Engineer: The target is a phage integrase SAM-like domain-containing protein from Flavobacteriaceae, possibly just one domain: MASIQTVLMNKPNRRMFYPIAIRITKDRKSSYIFTGQYIDKLQWNDAKGQVRKSHPDALSINQLIYKKLSDVEPG

The starting antibody Fv, with heavy (HC) and light (LC) chains each numbered sequentially: VH: EVQLVQSGRGLVRPGGSLRLSCAASGFTFDDHAMSWVRQGPGMGLEWVSTIHPEDGDAYYVDSVKGRFTISRDNSKDTLFLHMTSLRAEDTAVYYCAKIKVGSDHTILFDSWGQGTLVTVSS VL: DIVMTQSPSTLSASVGDRVTITCRASQSISDYLAWYQQKPGKAPKLLMYKASTLQTGVPSRFSGSGSGTEFTLTISSLQTDDFATYYCQKSVGDPLTFGPGTKVEIK

This is the structural model for those sequences.
């Protein structure tokens, strides 16, 4: 019924960084939970929905994303 | 010590193909994005392509899309650029470069190969 | 896309001169600017990043300043080793773009 995806939002901040959010889509309506994390577009892996390993903080940011995903997924 | 050692062929006719290589040492290749940057005769630097360690994760400047393919062999610490449908405007020195990413998201070309001259002429 | 420009395109100077090179971005890039030095027939070399931070091994006669859209590279007392072309680079966002370069020549 609902789909859940980790996405990079379209509009960057002044530093050219994009917000990382969890998009929840149900009945063709989408809502977003912002992770509070921002990343440069070149460090985002769209296919996997995660920060690329070449970023020095990739592990910590990706762990935060995974924790937020587990908090929003229905049991 | 980081070293990027380039090889490859230098002279082709328009429409031809070349494959450039760049052998890396002195760093963990699998942890870094790699780029090709080119410089035409008497010209400035132009970013051409970047490949990340993740599979299928590559980007190109618009002028080479569909013609150039960047690839890497992480078992041999080697970067490649396969160029096809070459045009006169592709004539340049091609540098491979290592990308350094900072925690502040700064993206730098912190080490460069010696360059490979590619000449495309009739 | 953010366009990078540099001025002057060519600069003639003598050993001992103070030299200033300007780089401009078409919109703010904060302090995400890098400088590269390139000598004829050689690969570029990273000189400076985050507008003003010197790369390891770069002489202190090089300094940088700026934020937002305007940045400068200054060589306080030009040496023979400093005759080269200098490129700025937007070091954040897509695409990674270089300025057109400033050639510093002997007068």
């Amino acid at each position: 019924m609902a789909s859940i995806q980790t996405v990079l939002m379209n509009k960057p901040n002044r530093r050219m960084f994009y917000p990382i959010a969890i998009r929840i889509t149900k009945d063709r309506k989408s809502s977003y939970i912002f992770t509070g994390q921002y990343i440069d577009k070149l460090q985002w892996n769209d296919a996997k929905g995660q920060v690329r390993k070449s970023h020095p903080d990739a592990l910590s940011i990706n762990q935060l994303i995974y924790k937020k995903l587990s908090d929003v997924e229905p049991g | 010590e980081v070293q990027l050692v380039q090889s490859g062929r230098g002279l082709v006719r328009p429409g031809g193909s070349l494959r450039l290589s760049c052998a890396a040492s002195g760093f963990t290749f699998d942890d870094h994005a790699m780029s090709w940057v080119r410089q035409g005769p008497g010209m400035g630097l132009e970013w051409v392509s970047t490949i990340h360690p993740e599979d299928g994760d590559a980007y190109y400047v618009d002028s080479v899309k569909g013609r150039f393919t960047i690839s890497r062999d992480n078992s041999k610490d080697t970067l490649f650029l396969h160029m096809t449908s070459l045009r006169a405007e592709d004539t340049a020195v091609y540098y491979c470069a290592k990308i350094k990413v900072g925690s502040d998201h700064t993206i730098l070309f912190d080490s460069w190969g010696q360059g490979t001259l590619v000449t495309v002429s009739s | 896309d953010i366009v990078m420009t540099q001025s002057p395109s060519t600069l003639s100077a003598s050993v001992g001169d103070r030299v200033t090179i300007t780089c401009r971005a078409s919109q703010s890039i904060s302090d995400y600017l890098a400088w590269y030095q390139q000598k004829p027939g050689k690969a570029p070399k990273l000189l400076m990043y985050k507008a003003s931070t010197l790369q390891t091994g770069v002489p202190s006669r090089f300094s940088g300043s700026g934020s937002g859209t305007e940045f400068t590279l200054t060589i306080s007392s030009l040496q023979t080793d400093d005759f080269a072309t200098y490129y700025c680079q937007k070091s954040v966002g897509d695409p990674l773009t270089f300025g057109p370069g400033t050639k510093v020549e002997i007068k």

Analyst: All structures and binding effects here are predicted; none are measured.

Engineer: Rate HC Ser103 to Trp with LC Leu96 to Ile as positive, negative or null for affinity.

Analyst: Negative, by prediction. In the parent, CDR-H3 Ser103 hydrogen-bonds to target Asp57, and CDR-L3 Leu96 rests against target Leu42. This candidate has no reliable placement, so neither mutation can be singled out.

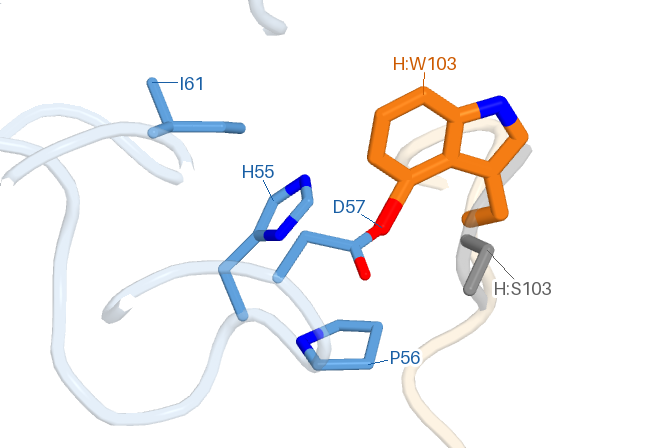
HC Ser103 to Trp near target His55, Pro56 and Asp57, with the old side chain gray, the new orange and target residues blue. The close-ups each come from a single predicted structure, whose polar contacts are dashed; some don't hold up in repeat predictions, and the text doesn't count them.

Engineer: I only have budget for better binders. Does HC Ser103 to His qualify?

Analyst: It does; predicted binding rises. Histidine keeps the Asp57 hydrogen bond and adds packing against target Pro56 and Asp57, which may outweigh HC His52 losing its bond to the target's Leu42 backbone. This becomes the parent.

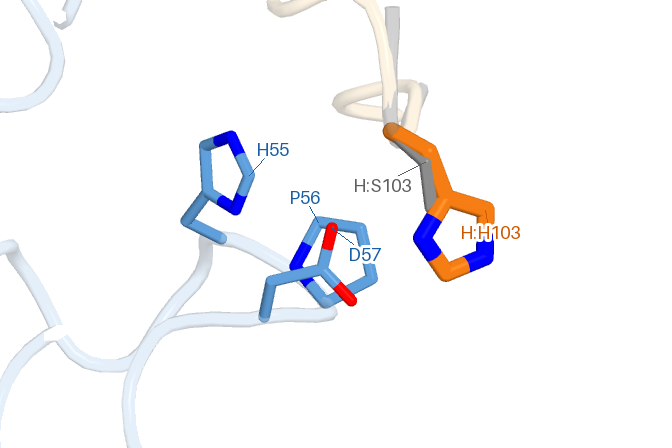
HC Ser103 to His beside target Pro56 and Asp57.

Engineer: What is expected from LC Ser30 to Asn with LC Val92 to Tyr?

Analyst: Binding is predicted to be comparable, so the parent stays. Either residue at CDR-L1 position 30 only grazes the target. In CDR-L3, valine contacts target Met16 and Phe17, while the larger tyrosine keeps only Met16.

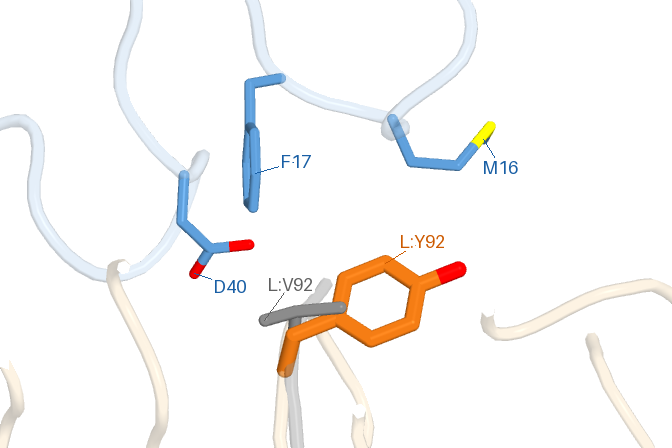
LC Val92 to Tyr near target Met16 and Phe17.

Engineer: True or false: HC His105 to Asn with LC Ser30 to Asn weakens binding.

Analyst: False; predicted binding barely shifts, and the parent stands. CDR-H3 Asn105 retains contact with target Phe17 and the His55 hydrogen bond, but trades Ile39 and a Tyr38 backbone bond for Asp40 contact. LC Asn30 bonds to the target's Arg14 backbone, perhaps compensating.

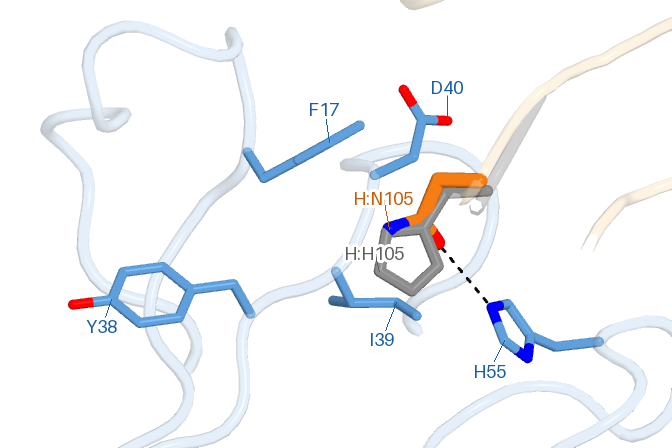
HC His105 to Asn among target Phe17, Tyr38, Ile39 and His55.

Engineer: How do you rate HC Glu54 to Asp, HC His103 to Ser and LC Val92 to Tyr together?

Analyst: Negative in the predictions. CDR-H2 Asp54 swaps a bond to the target's Lys53 backbone for an Arg52 salt bridge. However, Ser103 gives up histidine's packing and Tyr92 misses Phe17. Those losses may dominate, though none is isolated.

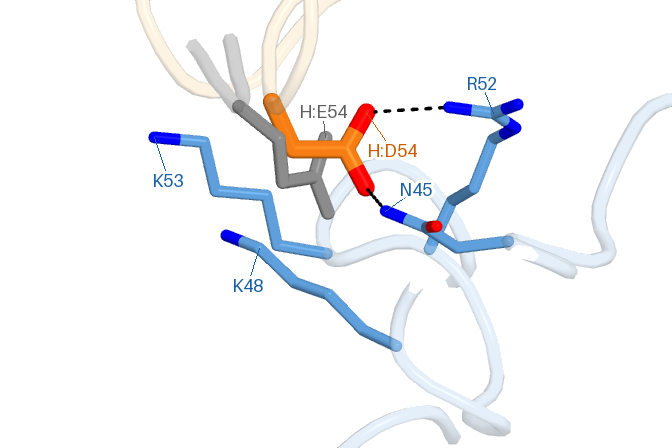
HC Glu54 to Asp near target Arg52 and Lys53.

Engineer: Do HC Asp57 to Asn, Tyr59 to Trp and Val101 to Asp earn a place in the budget?

Analyst: No; predicted binding falls sharply, with no dependable pose. In the parent's CDR-H2, Asp57 pairs with target Arg52 and Tyr59 contacts Leu42. CDR-H3 Val101 sits against target Gln43, His55 and Pro56. Removing a salt bridge and putting charge into a packed site could both hurt.

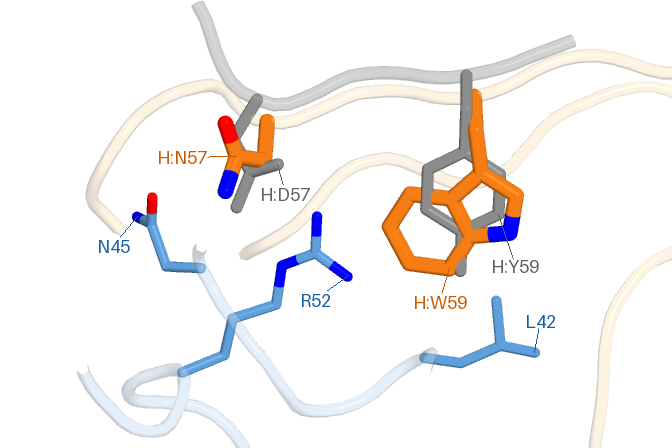
HC Asp57 to Asn and Tyr59 to Trp, overlaid on the parent's pose near target Leu42 and Arg52.

Engineer: Give me the expected outcome for HC Ile107 to Phe.

Analyst: Predicted binding is impaired. This CDR-H3 isoleucine leans on target Leu42; phenylalanine keeps that contact and adds Gln43. The contacts don't explain the decline, though the rigid ring may fit less comfortably.

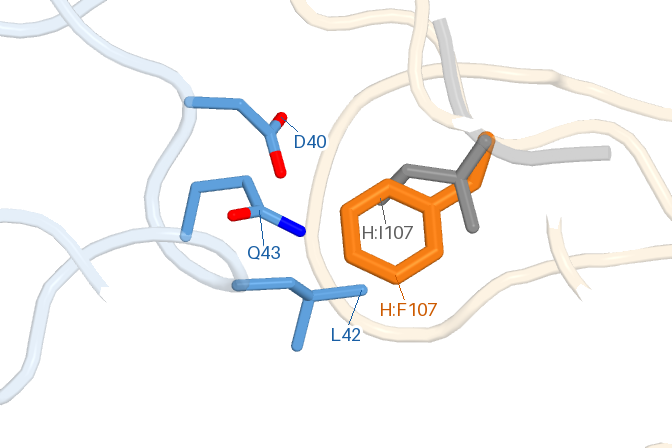
HC Ile107 to Phe beside target Leu42 and Gln43.

Engineer: True or false: HC His52 to Gln, HC Gly102 to Leu and LC Val92 to Tyr make a weaker binder.

Analyst: False; it is predicted to be stronger and becomes the parent. CDR-H2 Gln52 still lies against target Arg52, but its flexible amide bonds to the Leu42 backbone, whereas histidine bonds to Ser54. CDR-H3 Leu102, like glycine, only brushes the target, and Tyr92 now reaches both Met16 and Phe17. The credit can't be divided.

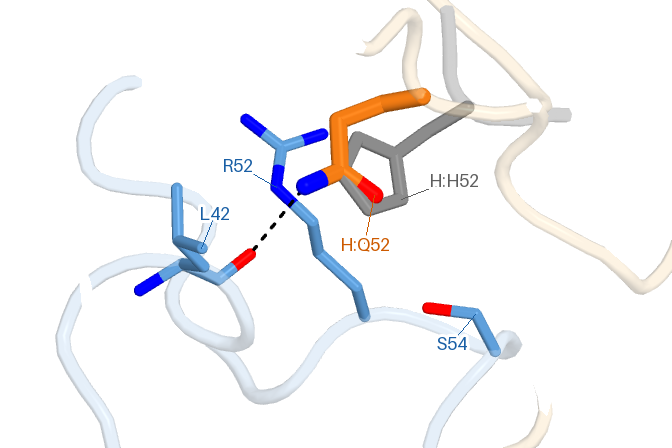
HC His52 to Gln near target Leu42, Arg52 and Ser54.

Engineer: Positive, negative or null: HC Glu54 to Tyr, HC His105 to Phe and LC Asp31 to Glu?

Analyst: Strongly negative, as modelled, with no trustworthy pose. Phenylalanine cannot make His105's side-chain hydrogen bonding, and tyrosine removes an acid beside target Lys53. Either could matter. CDR-L1 Asp31 has no stable contact in the parent.

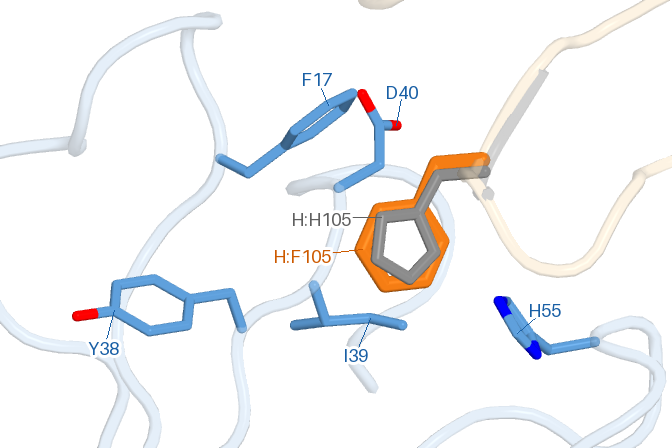
HC His105 to Phe, overlaid on the parent's pose near target Phe17, Tyr38 and His55.

Engineer: Is HC His103 to Phe worth funding?

Analyst: No; predicted binding drops steeply, and the placement becomes uncertain. Phenylalanine offers a ring but no donor for target Asp57. Serine and histidine both make that bond, which suggests a small or moderate-sized polar group matters more than bulk.

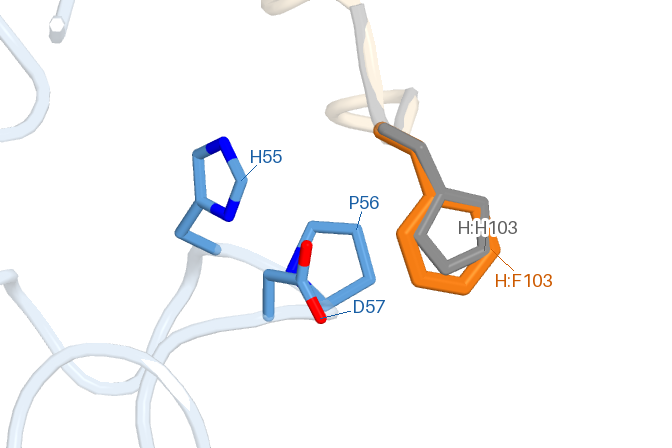
HC His103 to Phe near target Pro56 and Asp57.

Engineer: How should LC Tyr92 to Glu compare with the parent?

Analyst: Predicted binding is severely impaired. Tyrosine covers hydrophobic target Met16 and Phe17. Glutamate loses both and brings negative charge close to target Asp40, so repulsion probably compounds the lost packing.

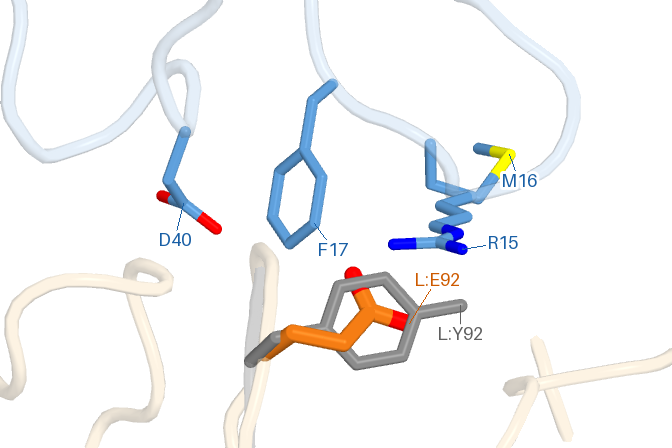
LC Tyr92 to Glu near target Met16, Phe17 and Asp40.

Engineer: True or false: HC Asp57 to Asn, LC Lys50 to Ser and LC Asp94 to Glu weaken binding.

Analyst: True, in the predictions. Neutral HC Asn57 forfeits the target Arg52 salt bridge, a plausible but unisolated cause. CDR-L3 Glu94 loosens contact with target Leu42, while neither residue at CDR-L2 position 50 engages the target consistently.

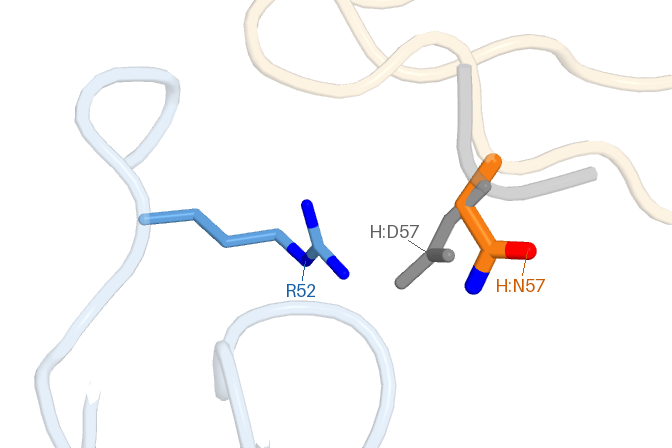
HC Asp57 to Asn beside target Arg52.

Engineer: Rate LC Asp94 to Leu for affinity.

Analyst: Positive, by prediction, and it becomes the parent. Leucine actually touches target Leu42 less than aspartate does, so contacts don't explain the gain. Removing a charge beside that hydrophobic residue, and near acidic target Asp40, may help.

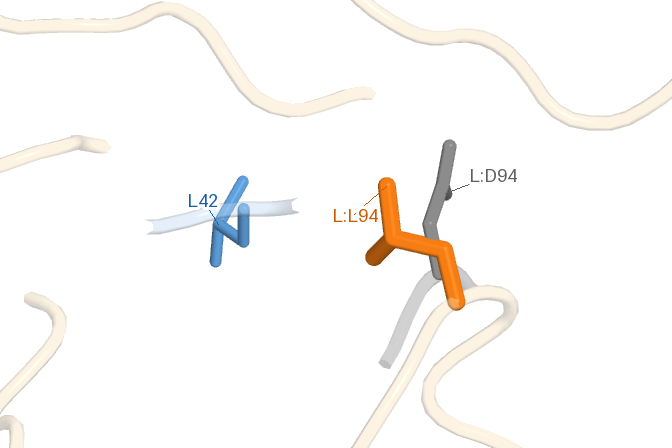
LC Asp94 to Leu beside target Leu42.

Engineer: Does the combination of HC Glu54 to Asp, Tyr59 to Trp and His105 to Asn qualify for the budget?

Analyst: It does; predicted binding rises, and all three carry forward. Asp54 keeps the target Arg52 salt bridge, adding an Asn45 hydrogen bond and packing on Arg52 and Lys53. Trp59 retains Leu42 contact, and Asn105 preserves both bonds to Tyr38 and His55. Each has appeared in a rejected candidate, so context seems to matter.

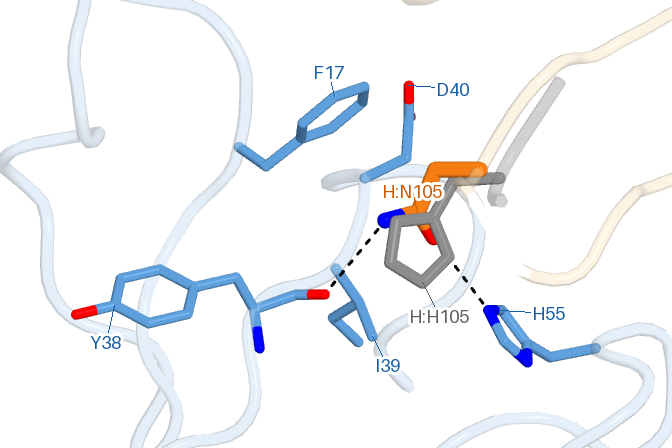
HC His105 to Asn among target Phe17, Tyr38, Ile39 and His55.

Engineer: What is the outlook for LC Ser28 to Asp with LC Tyr32 to Asn?

Analyst: Predicted binding improves, giving a new parent. In CDR-L1, position 28 goes from grazing target Arg15 to contacting Met16. Asn32 exchanges tyrosine's packing on Met16 and Phe17 for hydrogen bonds to Arg15's backbone and side chain. HC Asp104 also gains a salt bridge and backbone bond to Arg15. This polar network may drive the pair's gain.

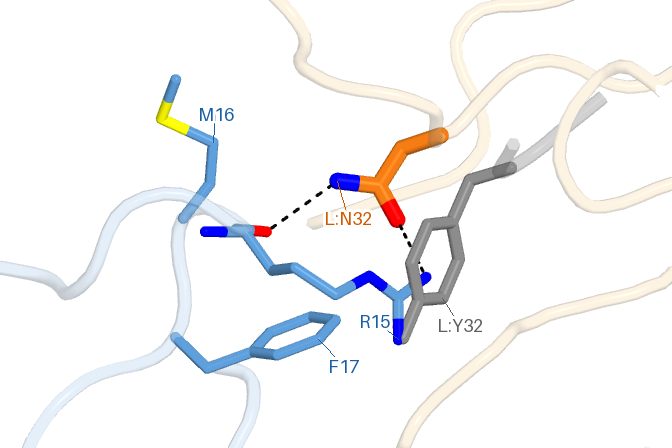
LC Tyr32 to Asn near target Arg15, Met16 and Phe17.

Engineer: True or false: HC His103 to Ser now weakens binding.

Analyst: False; predicted binding hardly moves, and histidine stays. Serine loses the packing but keeps the bond to target Asp57. Histidine's earlier advantage apparently depends on the surrounding interface.

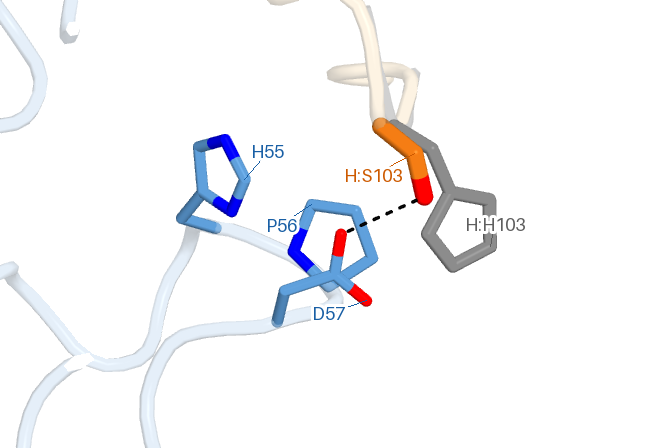
HC His103 to Ser beside target Pro56 and Asp57.

Engineer: How do HC Leu102 to Ser and Asp104 to Glu rate together?

Analyst: Null, as computed, so the parent remains. Position 102 stays peripheral. In CDR-H3, the longer Glu104 keeps the backbone bond to target Arg15 but loses the salt bridge. New contacts elsewhere, including HC Gln52 bonding to target Gln43, may offset that.

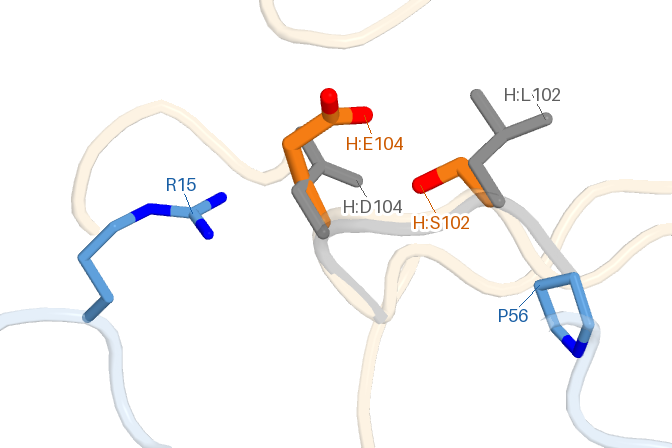
HC Leu102 to Ser and Asp104 to Glu near target Pro56 and Arg15.

Engineer: Should I spend on HC Val101 to Lys?

Analyst: No; predicted binding goes down. Lysine reaches the target's Lys53 backbone and Ser54 and keeps Pro56, but abandons Gln43 and His55. HC Asp104 and Thr106 also lose interactions with target Arg15. A compact, uncharged side chain seems to fit better.

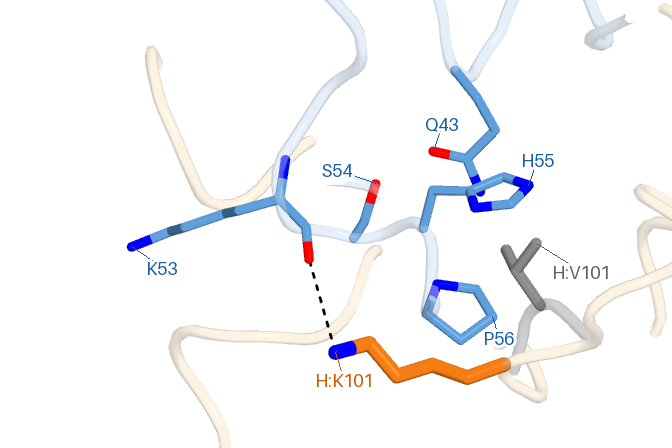
HC Val101 to Lys near target Gln43, Lys53, His55 and Pro56.

Engineer: Which design is best overall?

Analyst: The current parent, predicted to bind far better than the start, with a confidently modelled interface: VH: EVQLVQSGRGLVRPGGSLRLSCAASGFTFDDHAMSWVRQGPGMGLEWVSTIQPDDGDAWYVDSVKGRFTISRDNSKDTLFLHMTSLRAEDTAVYYCAKIKVLHDNTILFDSWGQGTLVTVSS VL: DIVMTQSPSTLSASVGDRVTITCRASQDISDNLAWYQQKPGKAPKLLMYKASTLQTGVPSRFSGSGSGTEFTLTISSLQTDDFATYYCQKSYGLPLTFGPGTKVEIK

It carries HC Gln52, Asp54, Trp59, Leu102, His103 and Asn105, plus LC Asp28, Asn32, Tyr92 and Leu94.

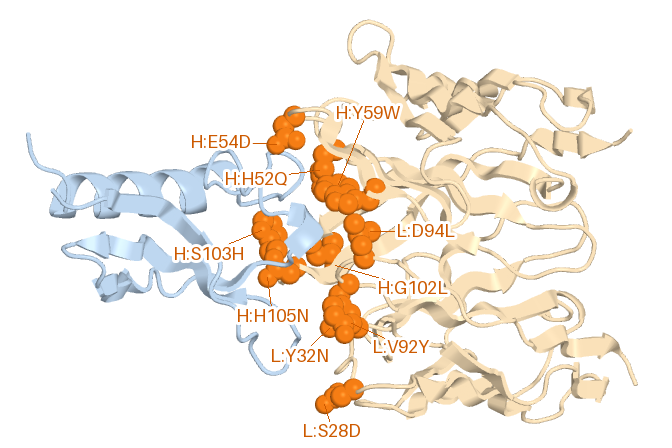
The final complex, with the target pale blue, the binder pale orange and changed side chains as orange spheres.

Engineer: What does this target want from a binder?

Analyst: The predictions favor acidic and polar partners for its arginines: HC Asp54, Asp55 and Asp57 at target Arg52, and HC Asp104 with LC Asp31 and Asn32 at target Arg15. They favor hydrogen-bonding side chains at HC 103 (histidine or serine) for target Asp57, and at HC 105 (asparagine or histidine) for the Tyr38 and His55 region.

Uncharged packing is preferred elsewhere: HC Val101 against target His55 and Pro56, HC Trp59, HC Ile107 and LC Leu94 around target Leu42, and LC Tyr92 on target Met16.

They disfavor phenylalanine at HC 103 or 107, charge at HC 101, and acids at LC 92 or 94. Neutralizing HC Asp57 or placing phenylalanine at HC 105 also looks risky, though both appear only in combinations.